The binder, an antibody Fv, covered a largely helical surface on a PIN domain-containing protein from Gammaproteobacteria, where hydrophobic side chains lay among lysines and glutamates.

Target sequence: MVSFLPNVNEEWIDNIDAVLSTMDKEIKKLDRSISSTINVTNLVLNTNYSMPPKFSGLNISSKIKSLSEHFLKSCQCIERTNDHTLKAMQRVRKLEAPARKGKLEPKDCEIVECFLEFCQELRKAGFNEKIIFVTANKDDFGSYNALKPPLDIQFASHQALLINSVEHVLALAKRQIQ

Starting design: VH: QVQLQHSGGGLEQPGGSLRISCAASGFTSGLYFMSWVRQAPGKGLQWVSTININNGETHYADSVRGRFTVSRDTSKNMVYLQMNSLRVEDTALYYCVKILLFLHFWGQGTLVTVSS VL: DIQMTQSPATLSVSPGETVTLSCRASQSDYTLVAWYRHKAGQAPMILVSGTDIRASGAPARFSGSGYGTEFTLTITSLQSEDFAVYYCLQDDLLTLTFGQGTKVEVK

Predicted starting complex, target first:
């Protein structure tokens, strides 16, 4: 199961419906592209490949919204714990990602600490599904397969992924179905 | 592994007081809520109260507000429900429920009986 | 205040059948729902959380789905222990709202 994960709190909330609308459009494009490719392949090569279930029927965008809203609400309710605030301050002081020179990003540092503890608690509870952190902010976090330290080690040790776009999340969901 | 262990419970008279508790293990402190849920004989499940373990914020169902107090001891990973001014309708099997976002973990329950 | 409405109130079926139980939330926001099976004399058993995540220890015949205000629990190949009351639950982190239950009984 793919979990949609934390983003910059204020900007995400203001734009979530627009992001989800774009995601729904990309899902429909993907369904059409698959259908066209299968139809052309069957006609040209005289084969009988079956149509897979449509991704638009999986309600991926609504699940991602619900999970993200629950996570951000949980982060807001706990953001003043001494442990998370202290660890976030340590990231800022050491310029550890997502903090960097000229952009300290204390809020993002707090969200990352919440996320990592959330992953740890889920793994202790036996939740073994993929956990995905989605952010377009490559400058502060890095990219898929090239996370900025120490996020590379921290995400790996918690069996978590960082992905830079919802289109990439859809590609991973497609592979899981196949 | 995650475990929720109940203690307390028992028999009390109307107007009396009782405290029940729930110990959580297999968790670290952090991102979670603890709720009390009860089931009276022959009835459905009823939410009683929720506490935010991290900051101590509490929420109560209308039927218990002002009579019940939920609290925590983070050093012992304990949650308590102090039940005052007990009524016969508070008779129920009481469950603690740990909430990790969308995952819920239930204790085995403890019986509270309120009768003359 | 969110309300969770389950239907049908009672469902009479034979063992081995596939059944679908419904739960409707009173608000149209994106909602995560949990499903529980409750047999008399036992603690409720979690079957599904996060709308479609089967709980650890829940039999594979249980699956959840839904979005918005409409949620379902599907039980394939109904077993003798599945004749019980089923509850849906909406969780907003601060409160828990239970549906009134659907009783599944032998035809």
């Amino acid at each position: 199961m793919v979990s949609f994960l934390p983003n910059v709190n204020e900007e995400w909330i203001d734009n979530i419906d627009a992001v989800l609308s774009t995601m729904d459009k990309e899902i429909k494009k993907l369904d059409r592209s698959i259908s066209s490719t299968i139809n052309v392949t069957n006609l040209v090569l005289n084969t009988n490949y079956s149509m897979p279930p449509k991704f638009s029927g999986l309600n991926i965008s609504s699940k991602i919204k619900s999970l993200s809203e629950h996570f951000l609400k949980s982060c807001q309710c706990i953001e003043r714990t001494n442990d998370h605030t202290l660890k976030a301050m340590q990231r800022v002081r050491k310029l550890e990602a997502p903090a960097r020179k000229g952009k300290l990003e204390p809020k993002d540092c707090e969200i990352v600490e919440c996320f990592l503890e959330f992953c740890q608690e889920l793994r202790k509870a036996g939740f073994n599904e993929k956990i995905i952190f989605v952010t377009a902010n490559k400058d502060d976090f890095g990219s898929y397969n090239a996370l900025k330290p120490p996020l590379d080690i921290q995400f790996a040790s918690h069996q978590a992924l960082l992905i830079n776009s919802v289109e990439h999340v859809l590609a991973l969901a497609k592979r899981q179905i196949q | 592994q995650v475990q929720l262990q109940h203690s307390g419970g028992g028999l009390e008279q109307p107007g009396g007081s009782l405290r029940i508790s729930c110990a959580a293990s297999g968790f670290t402190s952090g991102l979670y809520f603890m709720s009390w849920v009860r089931q009276a004989p022959g009835k459905g499940l009823q939410w009683v109260s929720t506490i935010n373990i991290n900051n101590g914020e509490t929420h109560y169902a209308d039927s218990v507000r002002g009579r019940f107090t939920v609290s925590r001891d983070t050093s012992k990973n304990m949650v308590y429900l102090q039940m005052n001014s007990l009524r016969v309708e508070d008779t129920a099997l009481y469950y603690c429920v740990k909430i990790l976002l969308f995952l819920h973990f239930w204790g085995q329950g403890t019986l509270v009986t309120v009768s003359s | 205040d969110i309300q969770m409405t389950q239907s049908p109130a009672t469902l009479s079926v034979s063992p081995g059948e596939t059944v679908t139980l419904s739960c409707r939330a009173s608000q149209s926001d994106y909602t995560l729902v949990a499903w529980y099976r409750h047999k008399a004399g036992q603690a409720p058993m979690i079957l599904v959380s996060g709308t479609d995540i089967r709980a650890s220890g829940a039999p594979a015949r249980f699956s959840g789905s839904g979005y918005g205000t409409e949620f379902t629990l599907t039980i394939t190949s109904l077993q003798s222990e599945d004749f019980a009351v089923y509850y849906c639950l909406q969780d907003d982190l601060l409160t828990l709202t239970f549906g009134q239950g659907t009783k599944v009984e032998v035809k």

HC and LC mark heavy- and light-chain residues, unprefixed residues belong to the target, and numbering is sequential along each chain. All structures and binding outcomes here were computed, and none was measured.

At the start, the HC CDR-H3 loop laid leucines and phenylalanines against L67, H70, F118, L122 and F127. CDR-H1 and CDR-H2 reached C77, I78, E117 and E121, while the LC followed the helical stretch from S62 to S74.

## Candidate 1: arginines in CDR-H2

HC N52R + N54R gave a better predicted binder. HC N52 had hydrogen-bonded to the C77 backbone, and the arginine bonded to the backbones of K73 and S74 instead. HC R54 exchanged packing on I78 for contact with T81 and a salt bridge to E117. Arginine's reach and charge may have helped, though neither mutation was tested alone. Both entered the working design.

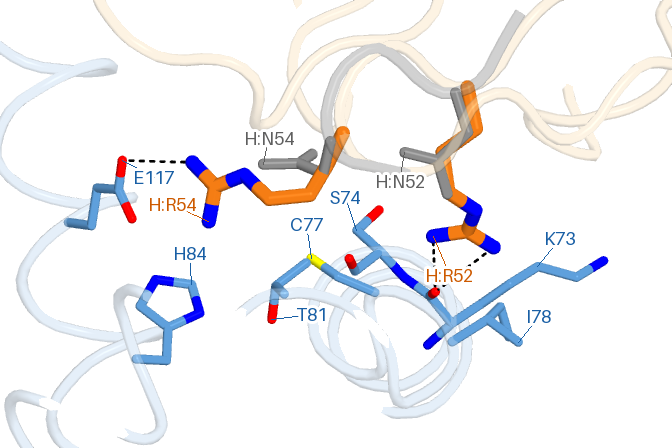
HC N52R + N54R near K73, S74, C77, I78, T81 and E117, with old side chains gray, new ones orange and target residues blue. Throughout, dashed lines are the polar contacts of just the one model drawn; the discussion ignores those that don't recur across predictions.

## Candidate 2: proline in CDR-H3

With HC L100P, predicted affinity fell. The leucine had packed against F118, E121 and L122, whereas proline only grazed L122. Its short ring probably could not cover this patch, and it may also have constrained the loop. The leucine stayed.

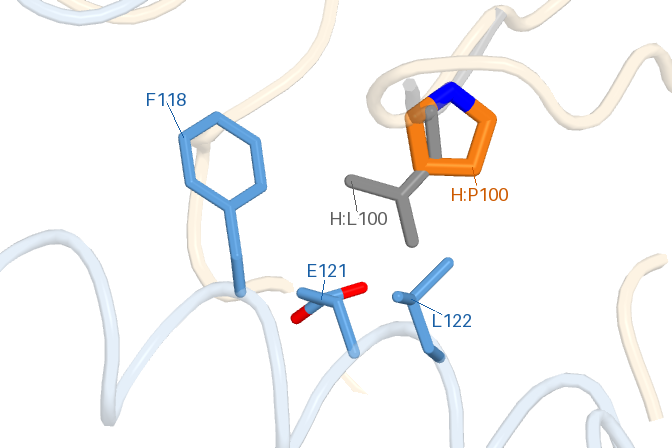
HC L100P beside F118, E121 and L122.

## Candidate 3: an amide in CDR-H1

HC S29N was predicted to be neutral. Serine had hydrogen-bonded to E117 and rested on E121, while asparagine both bonded to and rested on E121. One glutamate partner replaced another, apparently an even trade, and the mutation was not kept.

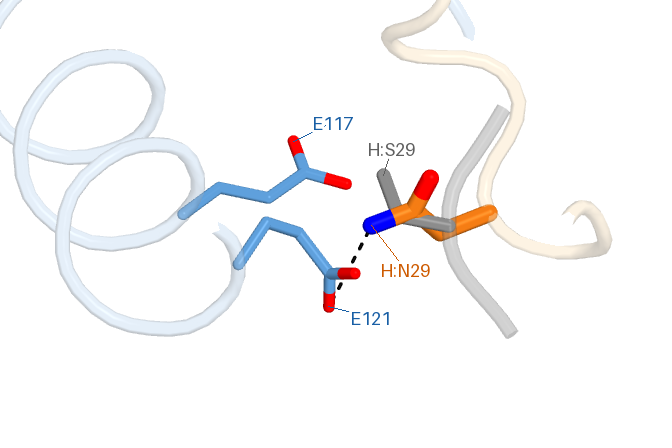
HC S29N with E117 and E121.

## Candidate 4: two aromatic exchanges

HC F102Y + LC Y30W was predicted to diminish binding. In CDR-H3, tyrosine kept V2 and F127 but traded F4 for L67, bringing a hydroxyl into nonpolar surroundings. In CDR-L1, tryptophan spread onto S62 and E69 but lost the hydrogen bond to K65. Either change could have been responsible, and both were discarded.

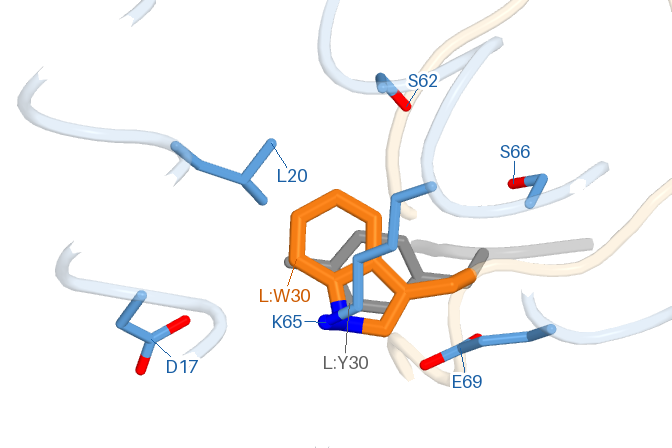
LC Y30W near S62, K65, S66 and E69.

## Candidate 5: tyrosine in CDR-L1

LC L32Y produced a poorer predicted binder. Leucine had contacted S66, L67 and H70, but tyrosine retained only H70. A long, flat ring seemed to suit this part of the helix less well than a compact branched chain, so leucine remained.

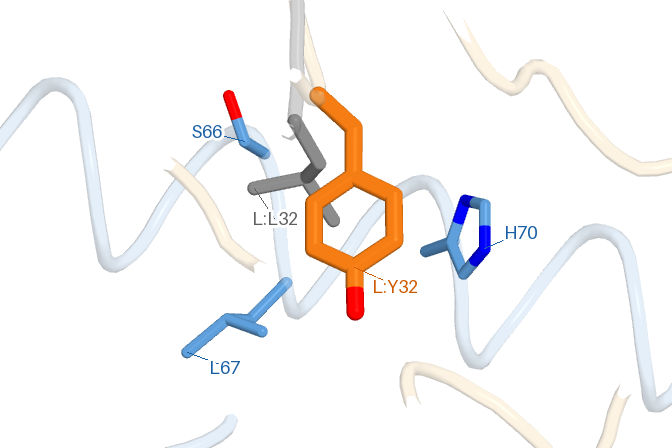
LC L32Y against S66, L67 and H70.

## Candidate 6: arginine with tyrosine

HC L31R + LC L32Y was predicted to be deleterious. The CDR-H1 arginine kept leucine's contacts with E117 and F118, adding a salt bridge to E117 and a hydrogen bond to the C75 backbone. However, HC S29 and HC R54 lost their bonds to E117, suggesting competition for one carboxylate. The tyrosine this time kept all three helix contacts and bonded to the L67 backbone. It had already fared poorly alone, leaving the arginine's effect uncertain. Neither was retained.

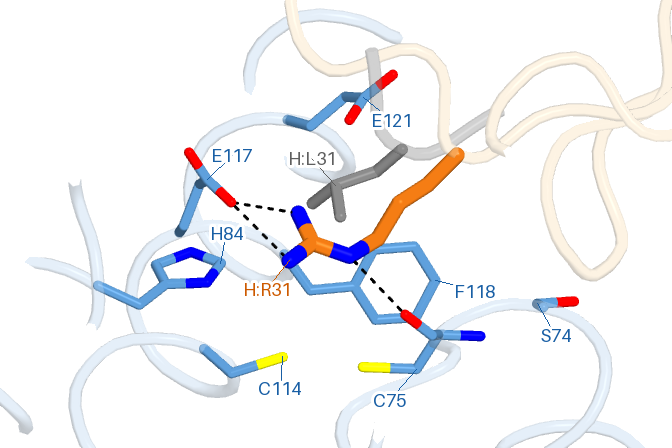
HC L31R among C75, E117 and F118.

## Candidate 7: phenylalanine in CDR-H1

Predicted affinity rose with HC L31F. Where leucine had touched E117 and F118, phenylalanine also reached C75, C114 and E121. The larger, uncharged ring probably filled the space between the two helices more completely. Nearby hydrogen bonds rearranged, with HC T28 gaining one to E121 and HC R52 losing those to K73 and S74. The mutation joined the working design.

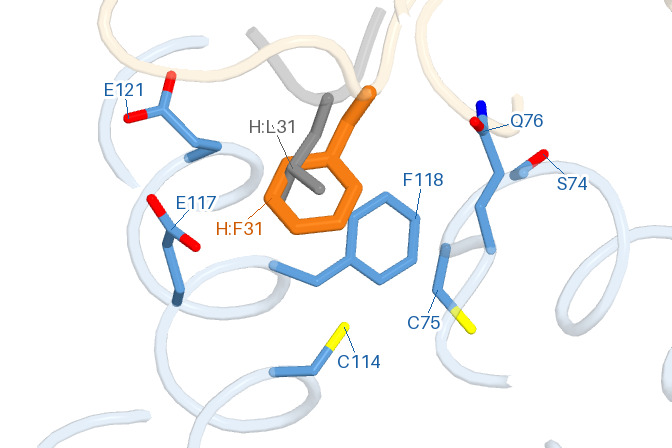
HC L31F among C75, C114, E117, F118 and E121.

## Candidate 8: polar replacements for two rings

HC F33H + LC Y30N was predicted to be severely damaging. The CDR-H1 phenylalanine had packed on S74, but histidine found no stable partner. Asparagine gave up the tyrosine's packing on K65 for a hydrogen bond to E69, and the binder shifted on the target. Losing two packing contacts together may have unsettled it. The pair was dropped.

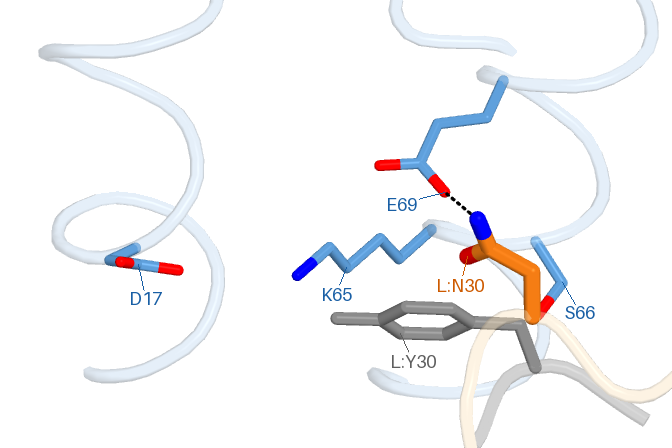
LC Y30N near K65, S66 and E69.

## Candidate 9: charges in the LC

LC Y30R + D52F was predicted to diminish binding. Arginine left K65 to form a salt bridge with E69. In CDR-L2, phenylalanine packed on K63 and L67 but sacrificed the aspartate's salt bridge to K63. The new contacts apparently did not compensate for the old, and the working design was unchanged.

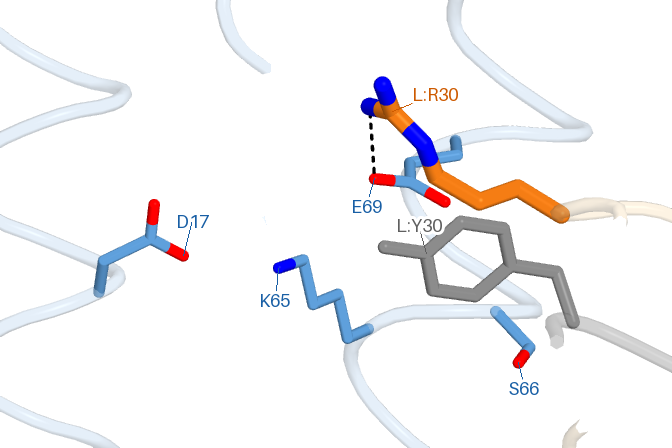
LC Y30R near K65, S66 and E69.

## Candidate 10: larger rings in the third loops

HC F102W + LC L93Y made a far poorer predicted binder. Tryptophan kept L67 and F127 but exchanged H70 for V2. In CDR-L3, leucine had touched H70, K73 and S74, while tyrosine held only K73. Both positions thus lost H70 as the binder moved, perhaps because of the added bulk. Neither mutation was kept.

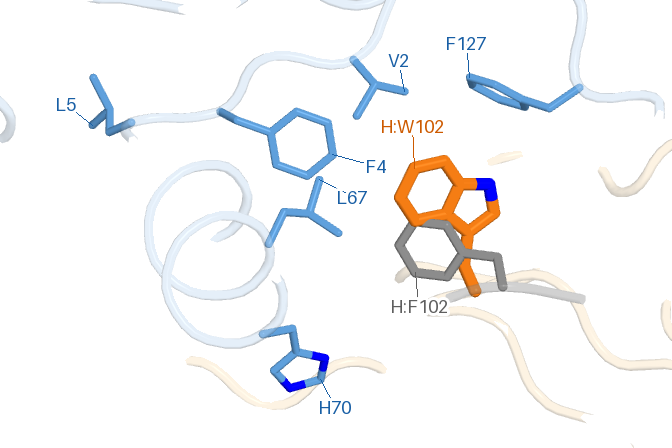
HC F102W near V2, L67, H70 and F127.

## Candidate 11: hydrophobic shapes in CDR-H3

Predicted affinity fell with HC L101I + L103F. Isoleucine preserved the contacts with H70, F71 and L122 but lost F118 and F127, possibly because it branches closer to the backbone. Phenylalanine added only G126 to the existing contacts with A125 and F127. Shape appeared to matter as well as hydrophobicity, and both leucines stayed.

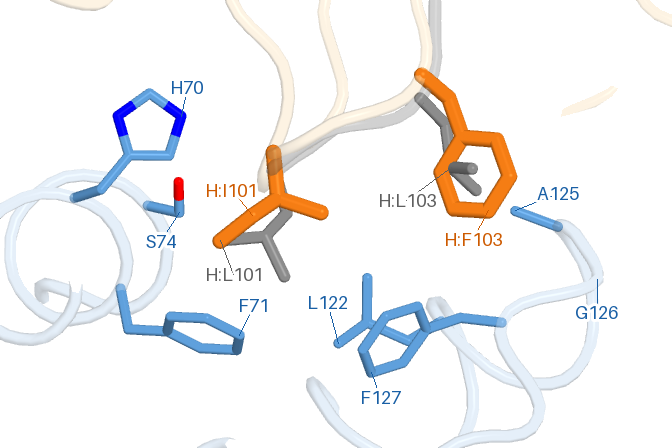
HC L101I + L103F near H70, F71, L122, A125, G126 and F127.

## Candidate 12: histidine with glycine

HC F33H + R54G was predicted to boost binding. Histidine lost the phenylalanine's packing on S74 and merely brushed H70. Glycine gave up the arginine's hydrogen bond to the E79 backbone and hardly met C77 and I78. The binder shifted, bringing HC F31 onto S74 and I78, and HC R52 onto C77.

The mutated residues' own contacts did not explain the gain, although removing bulk may have let their neighbors settle. HC F33H had also appeared in candidate 8, so its effect either depended on context or was outweighed by a partner mutation. Both mutations were carried forward.

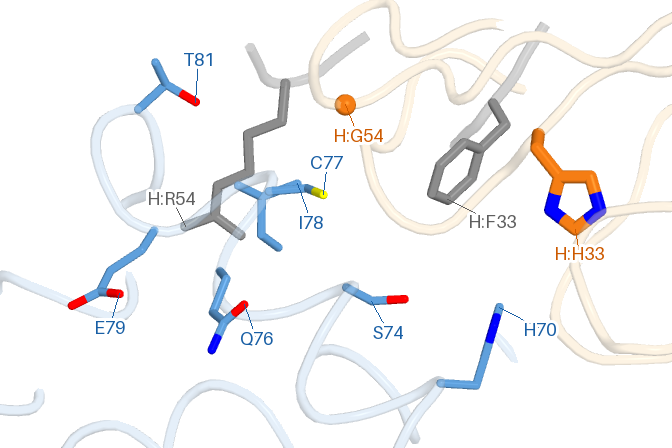
HC F33H + R54G near H70, S74, C77, I78 and E79.

## Candidate 13: lysine with phenylalanine

HC F102K + LC L32F was predicted to be strongly deleterious. HC F102 had packed on V2, L67 and F127, and LC L32 by now lay on K63. Neither replacement held a stable contact, and the binder adopted a different orientation. A charge facing that nonpolar patch was a plausible cause, though the LC ring may have contributed. Both were rejected.

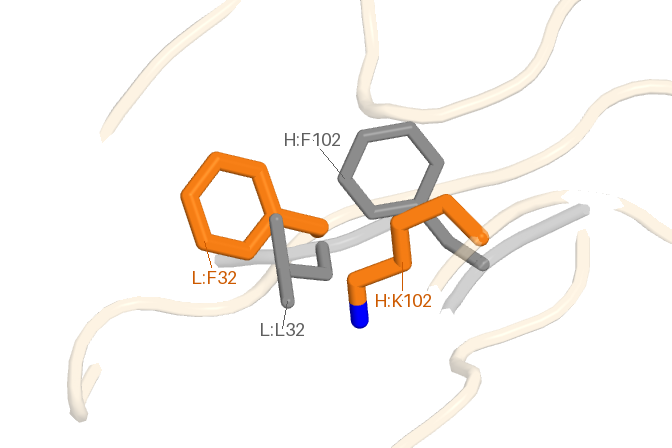
HC F102K + LC L32F, with no target residue close enough to be drawn.

## Candidate 14: adjacent CDR-H3 positions

With HC L100G + L101F, predicted affinity fell sharply. Between them, the leucines had covered F4, L67, H70, F118, E121 and L122. The mutant could not be placed reliably on the target, so its contacts were unknown. Removing one side chain while enlarging the next may have spoiled the loop's fit. The leucines were retained.

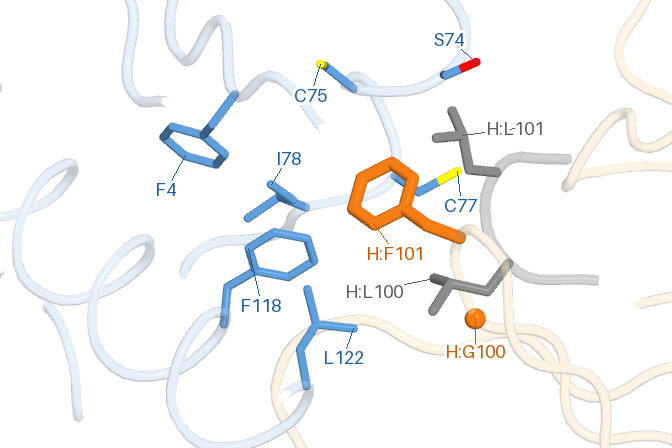
HC L100G + L101F near F4, F118 and L122.

## Candidate 15: the second loops of both chains

HC E57Q + LC G50Y was a poorer predicted binder. Neutral glutamine lost the glutamate's salt bridge to K73. Tyrosine packed on and hydrogen-bonded with K63, which glycine had scarcely reached, but LC L32 lost K63 and LC I53 lost F127 and E129. Those losses may have outweighed the new contacts, and the pair was set aside.

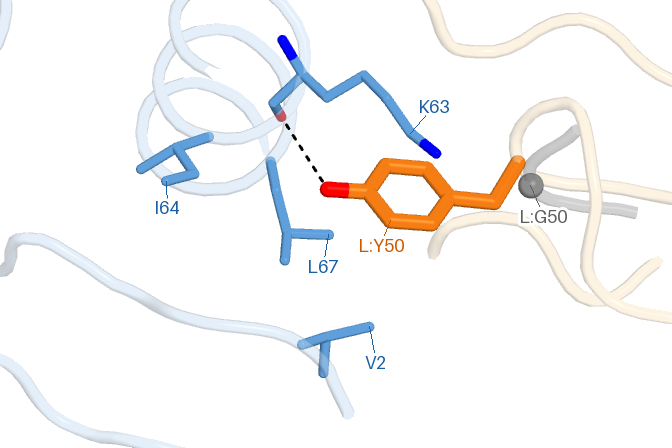
LC G50Y near V2, K63, I64 and L67.

## Candidate 16: charge reversal in CDR-L2

LC D52K was predicted to be highly damaging. The aspartate had only light contact with K63 in this working design, yet the lysine found no lasting partner and the binder shifted. Repulsion from K63 was a likely explanation, since charge can act without close packing. The aspartate stayed.

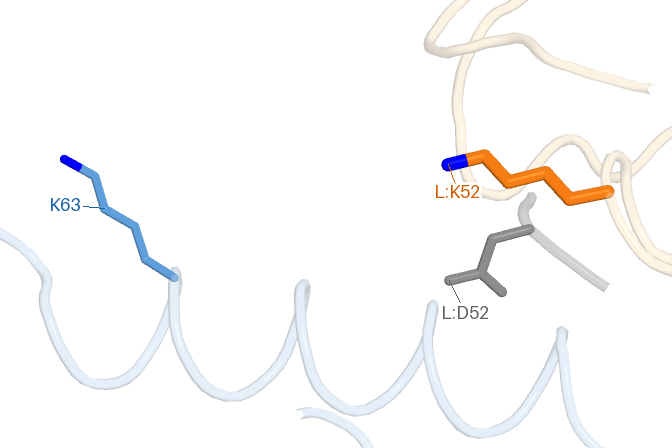
LC D52K beside K63.

## What the predictions favored

The best design was candidate 12, carrying HC L31F + F33H + N52R + N54G relative to the start. It was a far better predicted binder than the starting design, although its modelled interface was only moderately certain.

Final design: VH: QVQLQHSGGGLEQPGGSLRISCAASGFTSGFYHMSWVRQAPGKGLQWVSTIRIGNGETHYADSVRGRFTVSRDTSKNMVYLQMNSLRVEDTALYYCVKILLFLHFWGQGTLVTVSS VL: DIQMTQSPATLSVSPGETVTLSCRASQSDYTLVAWYRHKAGQAPMILVSGTDIRASGAPARFSGSGYGTEFTLTITSLQSEDFAVYYCLQDDLLTLTFGQGTKVEVK

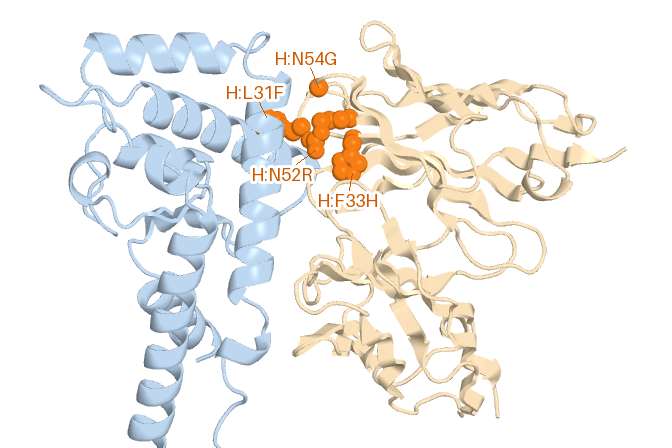
The final complex, with the target pale blue, the binder pale orange and side chains that differ from the start as orange spheres.

The predictions favored a hydrophobic CDR-H3 of particular shape, with HC L100 on E121 and L122, HC L101 on L67, H70 and F118, and HC F102 and HC L103 on F127. Beside it, they favored phenylalanine at HC 31, between the helices bearing I78 and F118, the only gain traced to a single mutation. HC R52 lay along K73 and C77, while histidine at HC 33 and glycine at HC 54 were supported only as a pair. Leucines at LC 32 and LC 93 covered the helix from K63 to H70, and acidic residues at HC 57 and LC 52 complemented K73 and K63.

The clearest things to avoid, each predicted to diminish binding on its own, were proline at HC 100, tyrosine at LC 32 and lysine at LC 52. Replacing HC F102 or LC Y30 also fared poorly every time, though always alongside another mutation. Overall, the predictions favored well-fitted nonpolar side chains bordered by matching charges over added bulk or polar bonds that displaced existing ones.